Designing a minibinder against ArdR

This site on ArdR, an antirestriction protein from the Pseudomonas syringae group, combines an exposed strand edge, aromatic side chains and a largely acidic rim. A binder must cover the nonpolar surface while replacing the hydrogen bonds that the polar groups would otherwise make with water.

Target sequence: MQQLIEALRSTAAKWRAGNLEYREGVVLIWQGAVYGWKDSLRDPSDENPGVYAVNETDHIFIAEGGDECNGAKCWVAAVLDNK

Starting binder, 94 residues: SRLEVVEESLKKLREIIEKYKDRAKEAIHELFRDLFSFARELKKKYGDLVDYGLSYYKFIENGKIIEVIILRIYAGPYLVVLRVYDGELVLRAN

Predicted starting complex, target first:
């Protein structure tokens, strides 16, 4: 579980370094690969449930609720603290 | 007013469309910067009368890289959307 957290953070950091001048907002990750970015955690229905978002201070969020057709219902802080 | 937000958004976004209509794919990051800057300025000017959402996506479709920008400007019941899809810019207001 800690390995997932570190992988998400590393993936987001690498993407930010290579793609956008602006470092704010959230990096969107699906199944381990970056596919996008949003200015803030809003409009969860744009994303499928299960998408991760990583913000500029390495906090991790997950899109929850809803379904594939309608998108997610909310962004939730991902509590991936698993020792 | 909220109607002023819509009118200013349409005016500015049409100007941006003219600036990029033949070169949006090659200038995607420049376009992104202009859109983000406008959204922030609009929010600063109108405060609680406006909100916005800006998204960028990049994916591969049939071996081709597709880039997408979506800017949404919310003014109460009004919504102005600029969508950039693989260099095509479409502006809509509801």
């Amino acid at each position: 579980m800690q390995q997932l957290i570190e992988a998400l953070r590393s993936t987001a950091a690498k993407w930010r370094a290579g793609n956008l001048e602006y470092r704010e907002g959230v990096v969107l990750i699906w199944q381990g690969a970056v596919y996008g970015w949003k200015d803030s955690l809003r409009d969860p229905s744009d994303e499928n449930p299960g998408v991760y978002a990583v913000n500029e201070t390495d906090h991790i969020f997950i899109a929850e609720g809803g379904d594939e057709c309608n998108g997610a219902k909310c962004w939730v802080a991902a509590v991936l603290d698993n020792k | 007013s909220r109607l002023e937000v819509v009118e200013e958004s349409l005016k500015k976004l049409r100007e941006i469309i003219e600036k990029y209509k033949d070169r949006a794919k090659e200038a995607i990051h420049e376009l992104f910067r202009d859109l983000f800057s406008f959204a922030r300025e609009l929010k600063k000017k109108y405060g609680d009368l406006v909100d916005y959402g800006l998204s960028y996506y990049k994916f591969i479709e049939n071996g081709k890289i597709i880039e997408v920008i979506i800017l949404r400007i919310y003014a109460g019941p009004y919504l102005v959307v600029l969508r950039v899809y693989d260099g095509e810019l479409v502006l809509r207001a509801n």

The binder's first strand pairs with the target backbone at Y35, W37 and D39, with its second helix and second strand also facing the site. All structures are computed, and each outcome comes from comparing predicted interfaces rather than from measurement. Mutations are made on the working design, the best so far, and carry forward only if they improve it. Target residues are identified as such; all others belong to the binder.

1. S55→G removes a first-strand hydroxyl that hydrogen bonds to target K38. If tested, this design is predicted to come out behind the starting binder. Glycine only grazes target W37 and K38, and Y57 stops packing against target E47. The lost bond and a more flexible strand may both contribute.

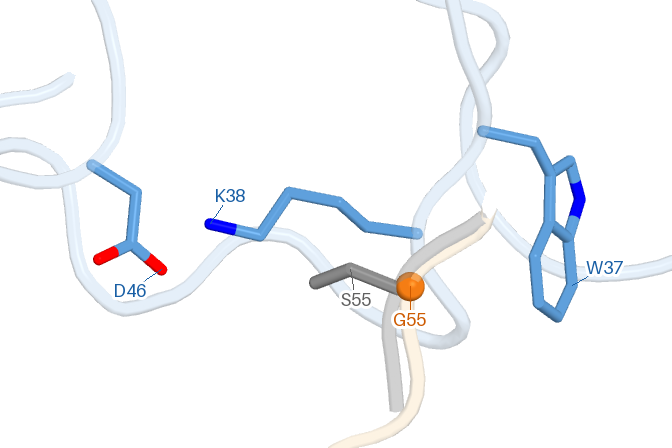
S55→G beside target W37, K38 and D46, with the old side chain gray, the new residue orange and the target's residues blue. Dashes in these pictures mark polar contacts in a single prediction; some don't hold up in repeat predictions, and the text doesn't count them.

2. F36→Y adds a hydroxyl to a second-helix ring resting on target W37 and D39. The interface is predicted to become stronger, and this becomes the working design. Tyrosine keeps the packing and hydrogen bonds to target E24, so the gain probably comes from reaching an acid without giving up the ring.

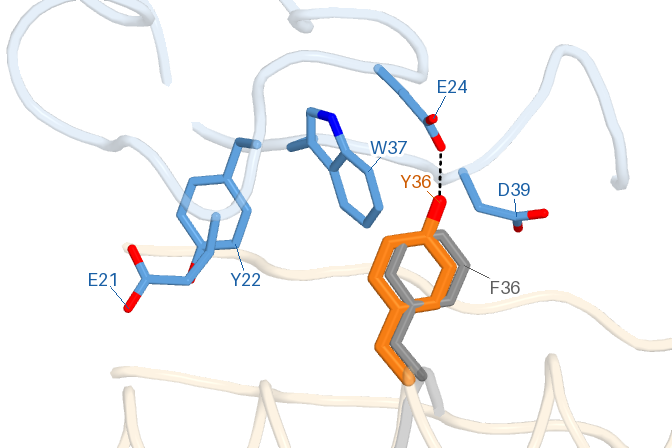
F36→Y beside target E24, W37 and D39.

3. Y52→K and Y57→F alter the first strand, where Y52 lies against target D39, and Y57 contacts target L28 and Y35 and hydrogen bonds to target E47. The modelled interaction is greatly weakened. K52 forms a salt bridge with target D39, but F57 loses target E47, while Y36 loses its packing and K52 does not prevent R40 from parting with target E24. The missing hydroxyl is a plausible cause, although neither mutation is isolated.

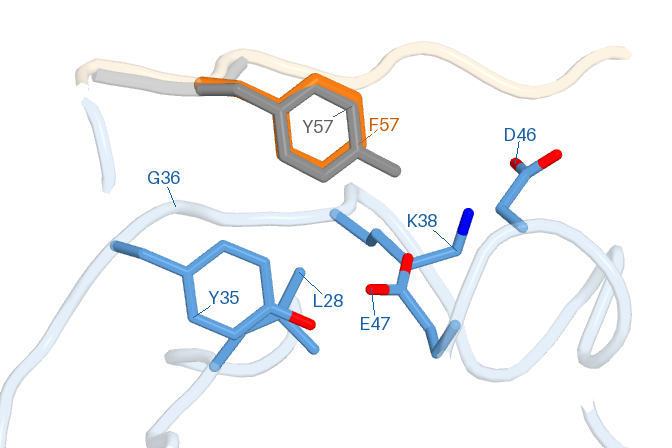
Y57→F beside target L28, Y35 and E47.

4. Y36→A, K58→I and Y74→D come together. Y36 touches target E24, W37 and D39, K58 pairs with the backbone of target Y35, and Y74, on the second strand, hydrogen bonds to target D43. The combination makes for a worse predicted binder. I58 keeps the pairing, but A36 and D74 make no lasting contact, and R72 loses its salt bridge to target D46. Removing either tyrosine could account for the decline.

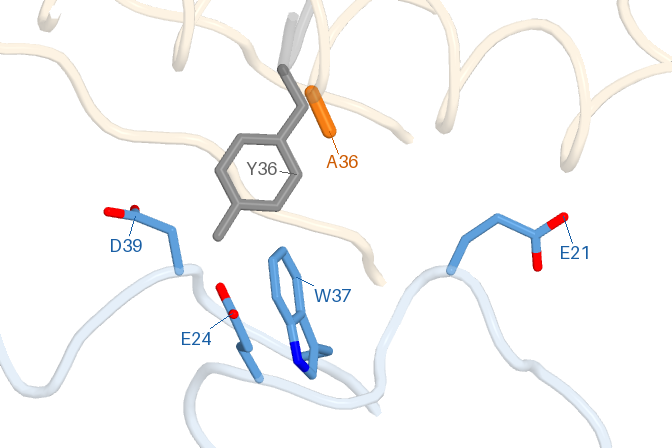
Y36→A beside target E24, W37 and D39.

5. R72→I and Y74→W change the second strand, where R72 forms salt bridges with target D43 and D46, and Y74 bonds to target D43. The variant is expected to fall far short of the working design. Neither new residue holds a contact, and target R42 trades its salt bridge with binder D51 for hydrogen bonds to binder L54 and S55. Leaving the acids without a positive partner probably contributes.

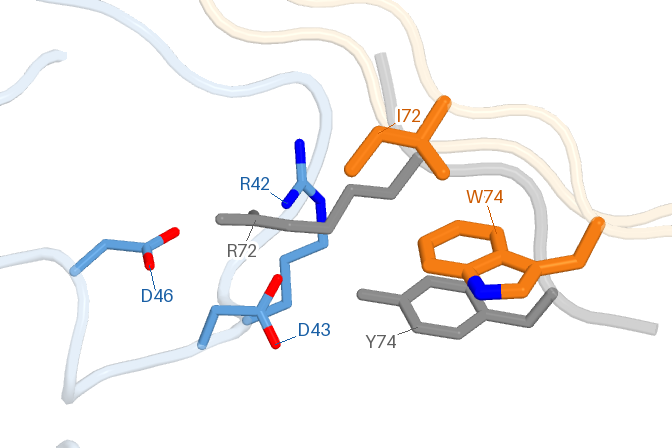
R72→I and Y74→W beside target R42, D43 and D46.

6. F32→Y, Y36→N and S55→E span helix and strand. F32 rests on target E21, Y22 and W37, Y36 on target W37 and D39 with a bond to target E24, and S55 here only brushes target W37 and K38. In a test, the prediction puts this design far behind the working design. The model cannot place it reliably, so its contacts are unknown. Losing the ring at 36 and adding an acid near the acidic rim are both possible causes.

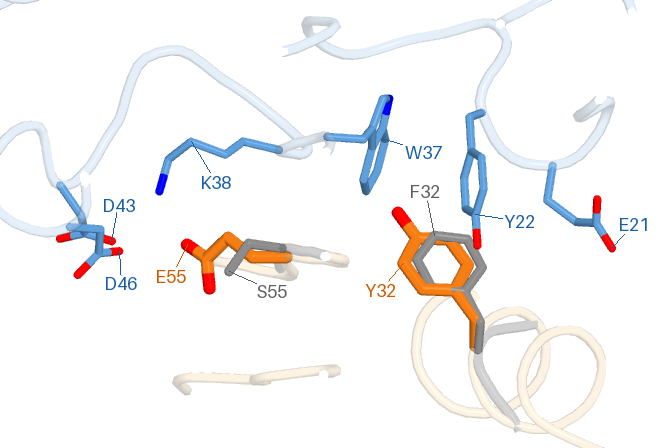
S55→E and F32→Y, laid onto the earlier design's pose, beside target Y22, W37, K38 and D46.

7. F32→L, R40→K and Y57→W replace the ring against target E21, Y22 and W37, a helix arginine paired with target E24, and the tyrosine against target L28, Y35 and E47. Under these mutations the computed interface becomes stronger, and all three carry forward. L32 covers target Y22 and W37, and K40 retains the salt bridge. W57 exchanges target L28 for target D46 while still hydrogen bonding to target E47. A broader ring that keeps a donor may help, but the credit cannot be divided.

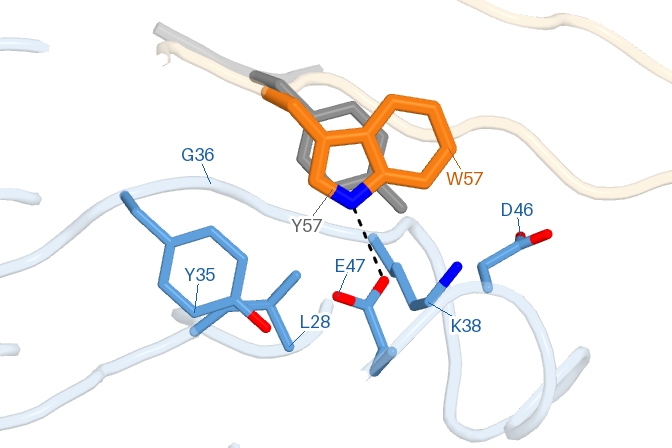
Y57→W beside target L28, Y35, D46 and E47.

8. R33→M and D51→N remove charges paired with target E21 and R42, respectively, while W57→F replaces the indole against target Y35, D46 and E47. The predicted interaction is much weakened. M33 meets target Y22, N51 has no stable partner, and F57 keeps only target Y35. Losing salt bridges along with the donor at 57 probably outweighs the new packing.

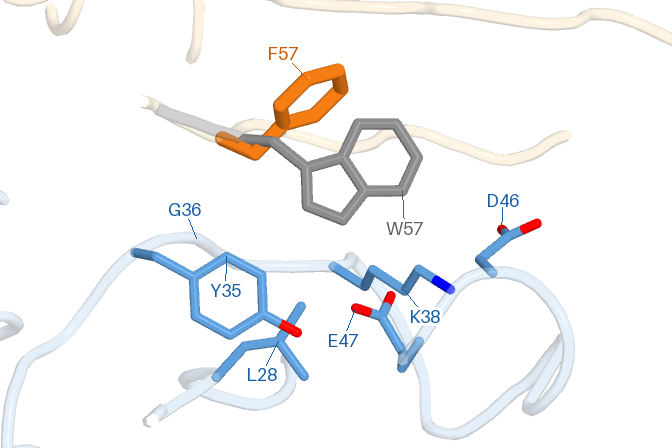
W57→F beside target Y35, D46 and E47.

9. Y36→K, W57→Y and V68→E change the ring against target E24, W37 and D39, the ring against target Y35, D46 and E47, and a second-strand valine with no regular target contact. They make for an essentially unchanged predicted binder, so the working design stays. K36 lies along target W37 and bonds to the backbone of target E21, Y57 bonds to target E47, and E68 remains unengaged. The replacements at 36 and 57 seem to preserve both packing and hydrogen bond donation.

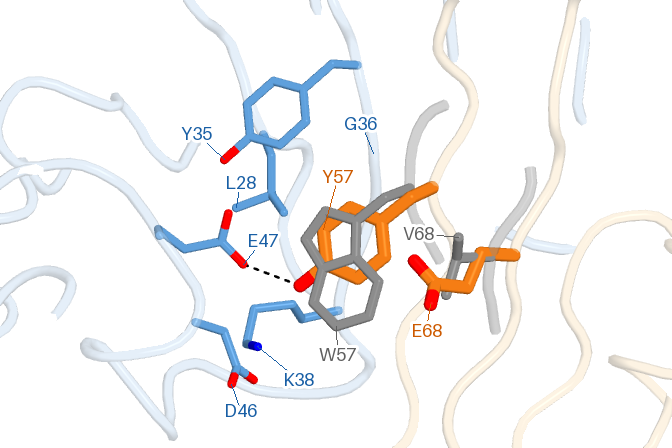
W57→Y and V68→E, with target L28, Y35 and E47.

10. R33→K, Y56→F and R72→E are combined. R33 pairs with target E21 and binder R72 with target D43 and D46, while Y56 touches target G36 and pairs with the backbone of target W37. The variant is expected to fall short of the working design. K33 keeps its salt bridge and F56 its backbone pairing, but E72 loses both acids. Charge reversal is a likely cause, although H29 and L32 also lose contact with target Y22.

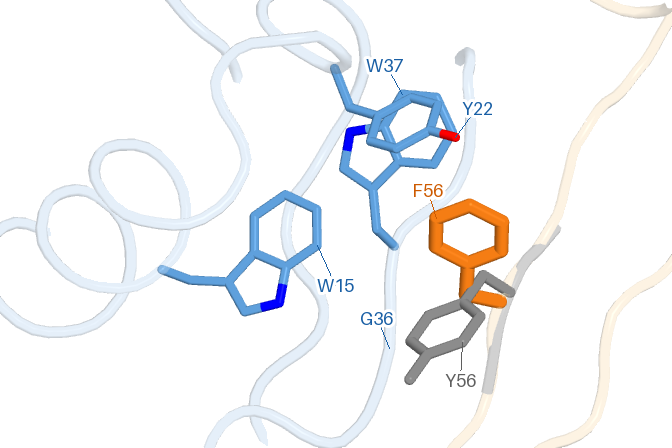
Y56→F beside target Y22, G36 and W37.

11. Y52→H and Y56→L shrink two first-strand residues. Y52 rests on target D39 and makes a backbone hydrogen bond to target R42, while Y56 covers target G36. If tested, this design is predicted to trail the working design. H52 hydrogen bonds to target D39 but loses target R42, and L56 shifts to target Y22 with its backbone pairing intact. The smaller side chains may cover the strand edge less well.

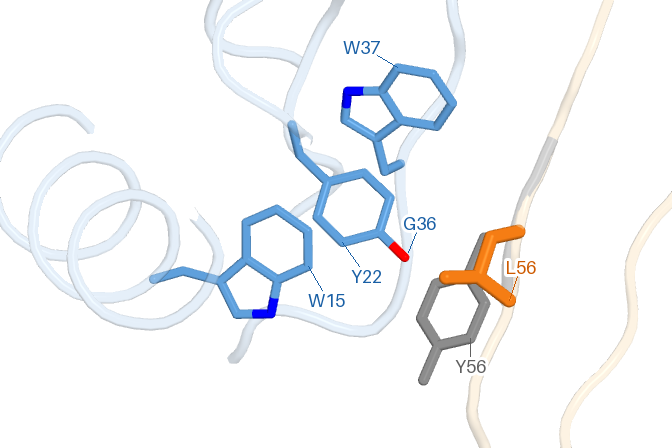
Y56→L beside target Y22, G36 and W37.

12. Y36→R and Y52→E put charges in place of the tyrosine against target E24, W37 and D39 and the one against target D39 and R42. The modelled interface becomes neither clearly stronger nor weaker, and neither mutation is kept. R36 lies on target W37, forms a salt bridge with target E24 and bonds to the backbone of target E21. E52 sits near the like charge of target D39, so a gain and a penalty may cancel.

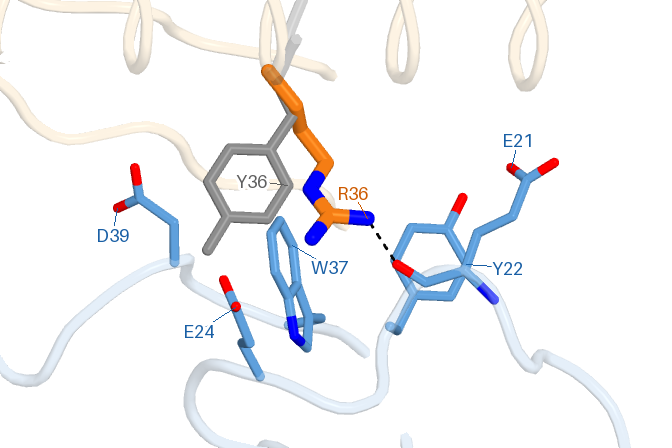
Y36→R beside target E21, E24 and W37.

13. W57→S alone removes the indole that contacts target Y35 and D46 and bonds to target E47. In this variant the predicted interaction is weakened. Serine scarcely reaches target Y35 and G36, and the bonds from H29 to target Y22 and from S55 to target K38 disappear. A hydroxyl on so short a side chain apparently cannot replace a donor carried on a ring.

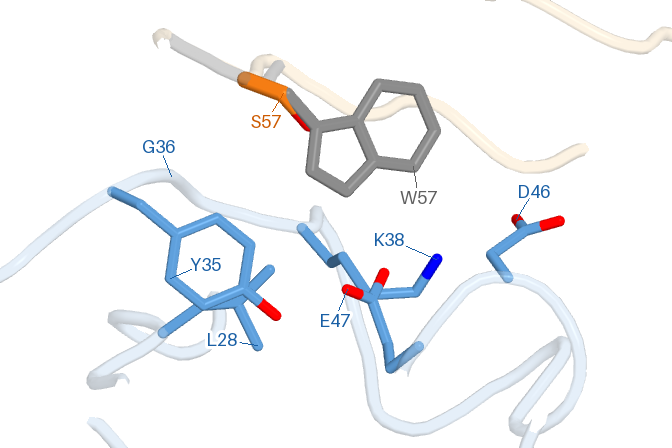
W57→S beside target Y35, G36 and E47.

14. K58→T and Y74→W alter the residue paired with the backbone of target Y35 and a ring that now only skims target R42 and D43. Together they make for a worse binder in the model. T58 keeps the pairing and adds a hydrogen bond to the same backbone, while W74 grazes target R42. These contacts do not explain the decline.

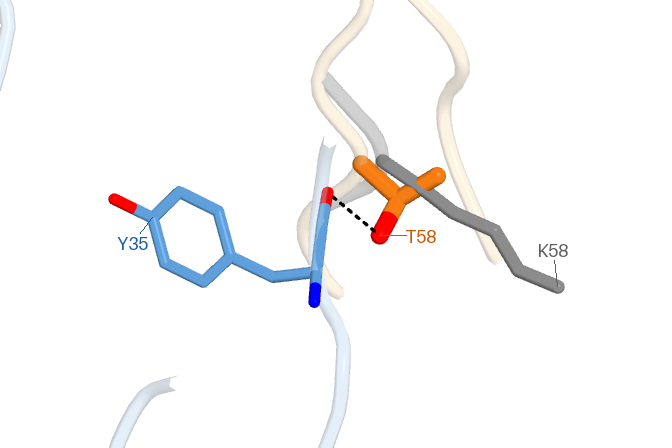
K58→T beside target Y35.

15. K58→F changes the same strand position, whose contact is its backbone bond with target Y35. The variant is expected to roughly equal the working design, which is retained. F58 keeps that bond and adds packing against target W15, V34, Y35 and G36. Since the added contact brings no clear gain, the backbone may be what matters most here.

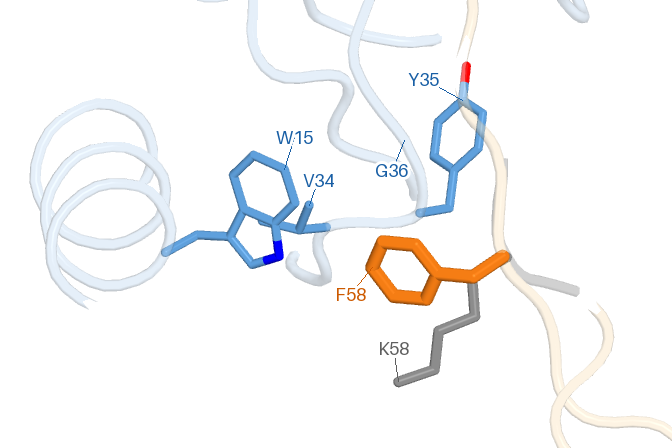
K58→F beside target W15, V34, Y35 and G36.

16. L32→M and G53→S change the helix residue against target Y22 and W37 and a first-strand glycine that hardly meets target D39 and R42. If tested, this design is predicted to come out ahead, and it becomes the working design. M32 keeps the same partners, while S53 lies against target R42 and hydrogen bonds to target D43. The serine's contacts offer one explanation, but methionine may also fit better.

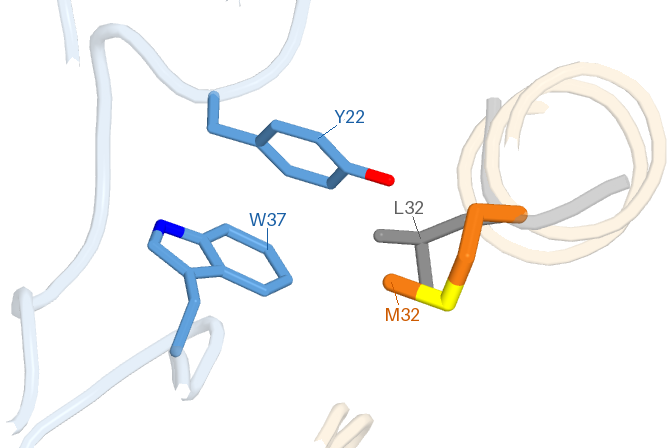
L32→M beside target Y22 and W37.

17. Y52→W, W57→Y and Y74→N replace three rings. Y52 contacts target D39 and R42, W57 contacts target Y35, D46 and E47, and Y74 lightly touches target D43. The interface is predicted to become weaker. Y57 keeps the bond to target E47, but W52 loses target R42, N74 is unengaged, and S53 loses its bond to target D43. Y36 and L54 also stop packing against target D39, suggesting a disturbed fit that no single mutation can be blamed for.

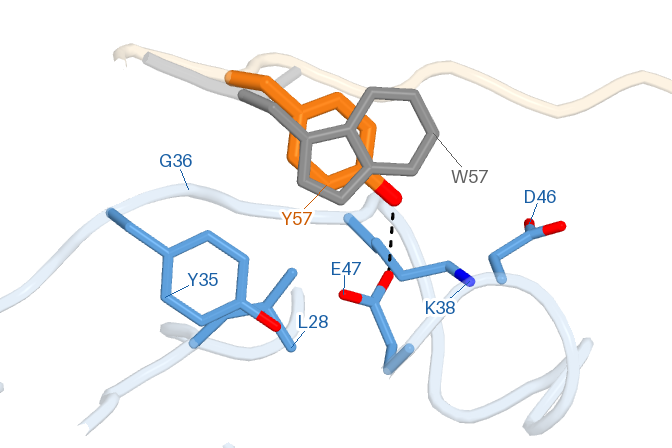
W57→Y beside target L28, Y35, D46 and E47.

18. W57→L substitutes an aliphatic side chain for the indole against target Y35, D46 and E47. The computed interaction is sharply weakened. Leucine touches only target Y35, S53 and R72 lose their links to target D43, and S55 loses its bond to target K38. The residue at 57 appears to support the surrounding polar network, which hydrophobic packing alone does not sustain.

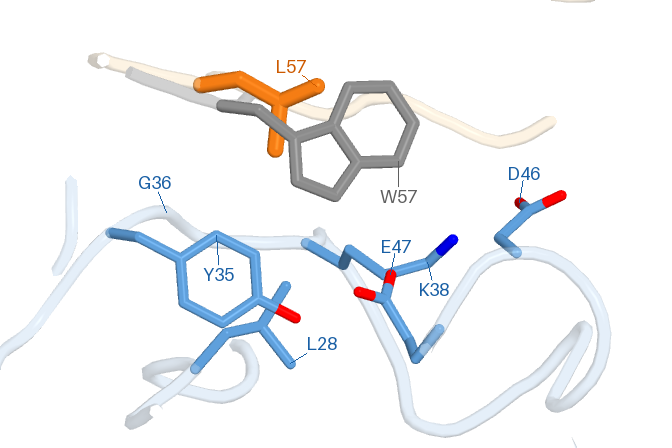
W57→L beside target Y35, D46 and E47.

19. S55→W puts a large ring in place of the serine bonded to target K38. It makes for a far worse predicted binder. W55 lies against target K38, D46 and E47 and bonds to the last, but W57 loses its own bond to that acid and its packing on target D46, and S53 loses its bond to target D43. The new ring seems to compete for a surface already occupied.

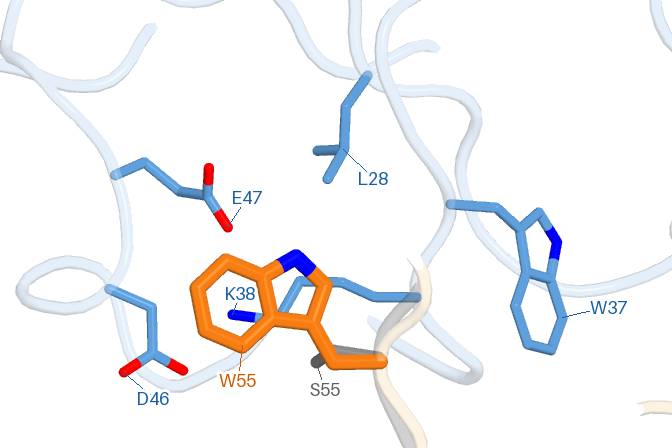
S55→W beside target K38, D46 and E47.

The best overall is design 16, which carries F32→M, F36→Y, R40→K, G53→S and Y57→W. It is predicted to bind far better than the start, and its interface is modelled with confidence.

Final sequence: SRLEVVEESLKKLREIIEKYKDRAKEAIHELMRDLYSFAKELKKKYGDLVDYSLSYWKFIENGKIIEVIILRIYAGPYLVVLRVYDGELVLRAN

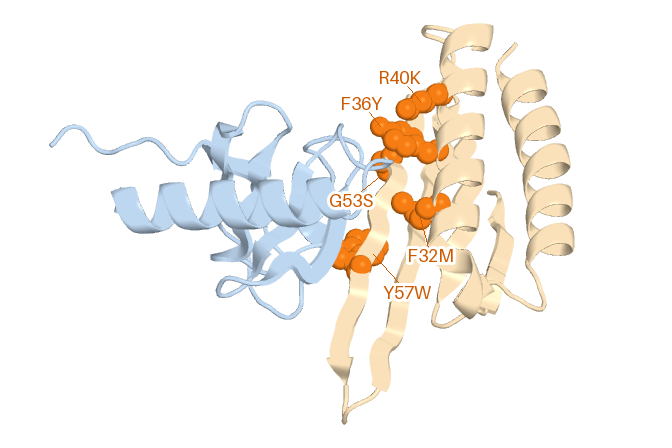
The final complex, with the target pale blue, the binder pale orange and side chains that differ from the start as orange spheres.

The predictions favor a binder strand that pairs through L54, Y56 and K58 with the backbone of target D39, W37 and Y35. Position 57 calls for a ring with a donor for target E47, either tryptophan or tyrosine. Small polar serines suit 55, beside target K38, and apparently 53, beside target D43. On the helix, tyrosine at 36 covers target W37 and reaches target E24, with lysine or arginine tolerated in the combinations tried, and a nonpolar residue at 32 covers target Y22 and W37. Complementary charges complete the rim: K40 meets target E24, D51 meets target R42, and R72 meets target D43 and D46.

The predictions disfavor serine or leucine at 57 and glycine or tryptophan at 55. Less certainly, because the mutations come in groups, they also disfavor phenylalanine at 57, short side chains at 36 and the replacement of Y56, R72 or Y74. Added contact is most promising when it leaves the existing hydrogen bonds in place.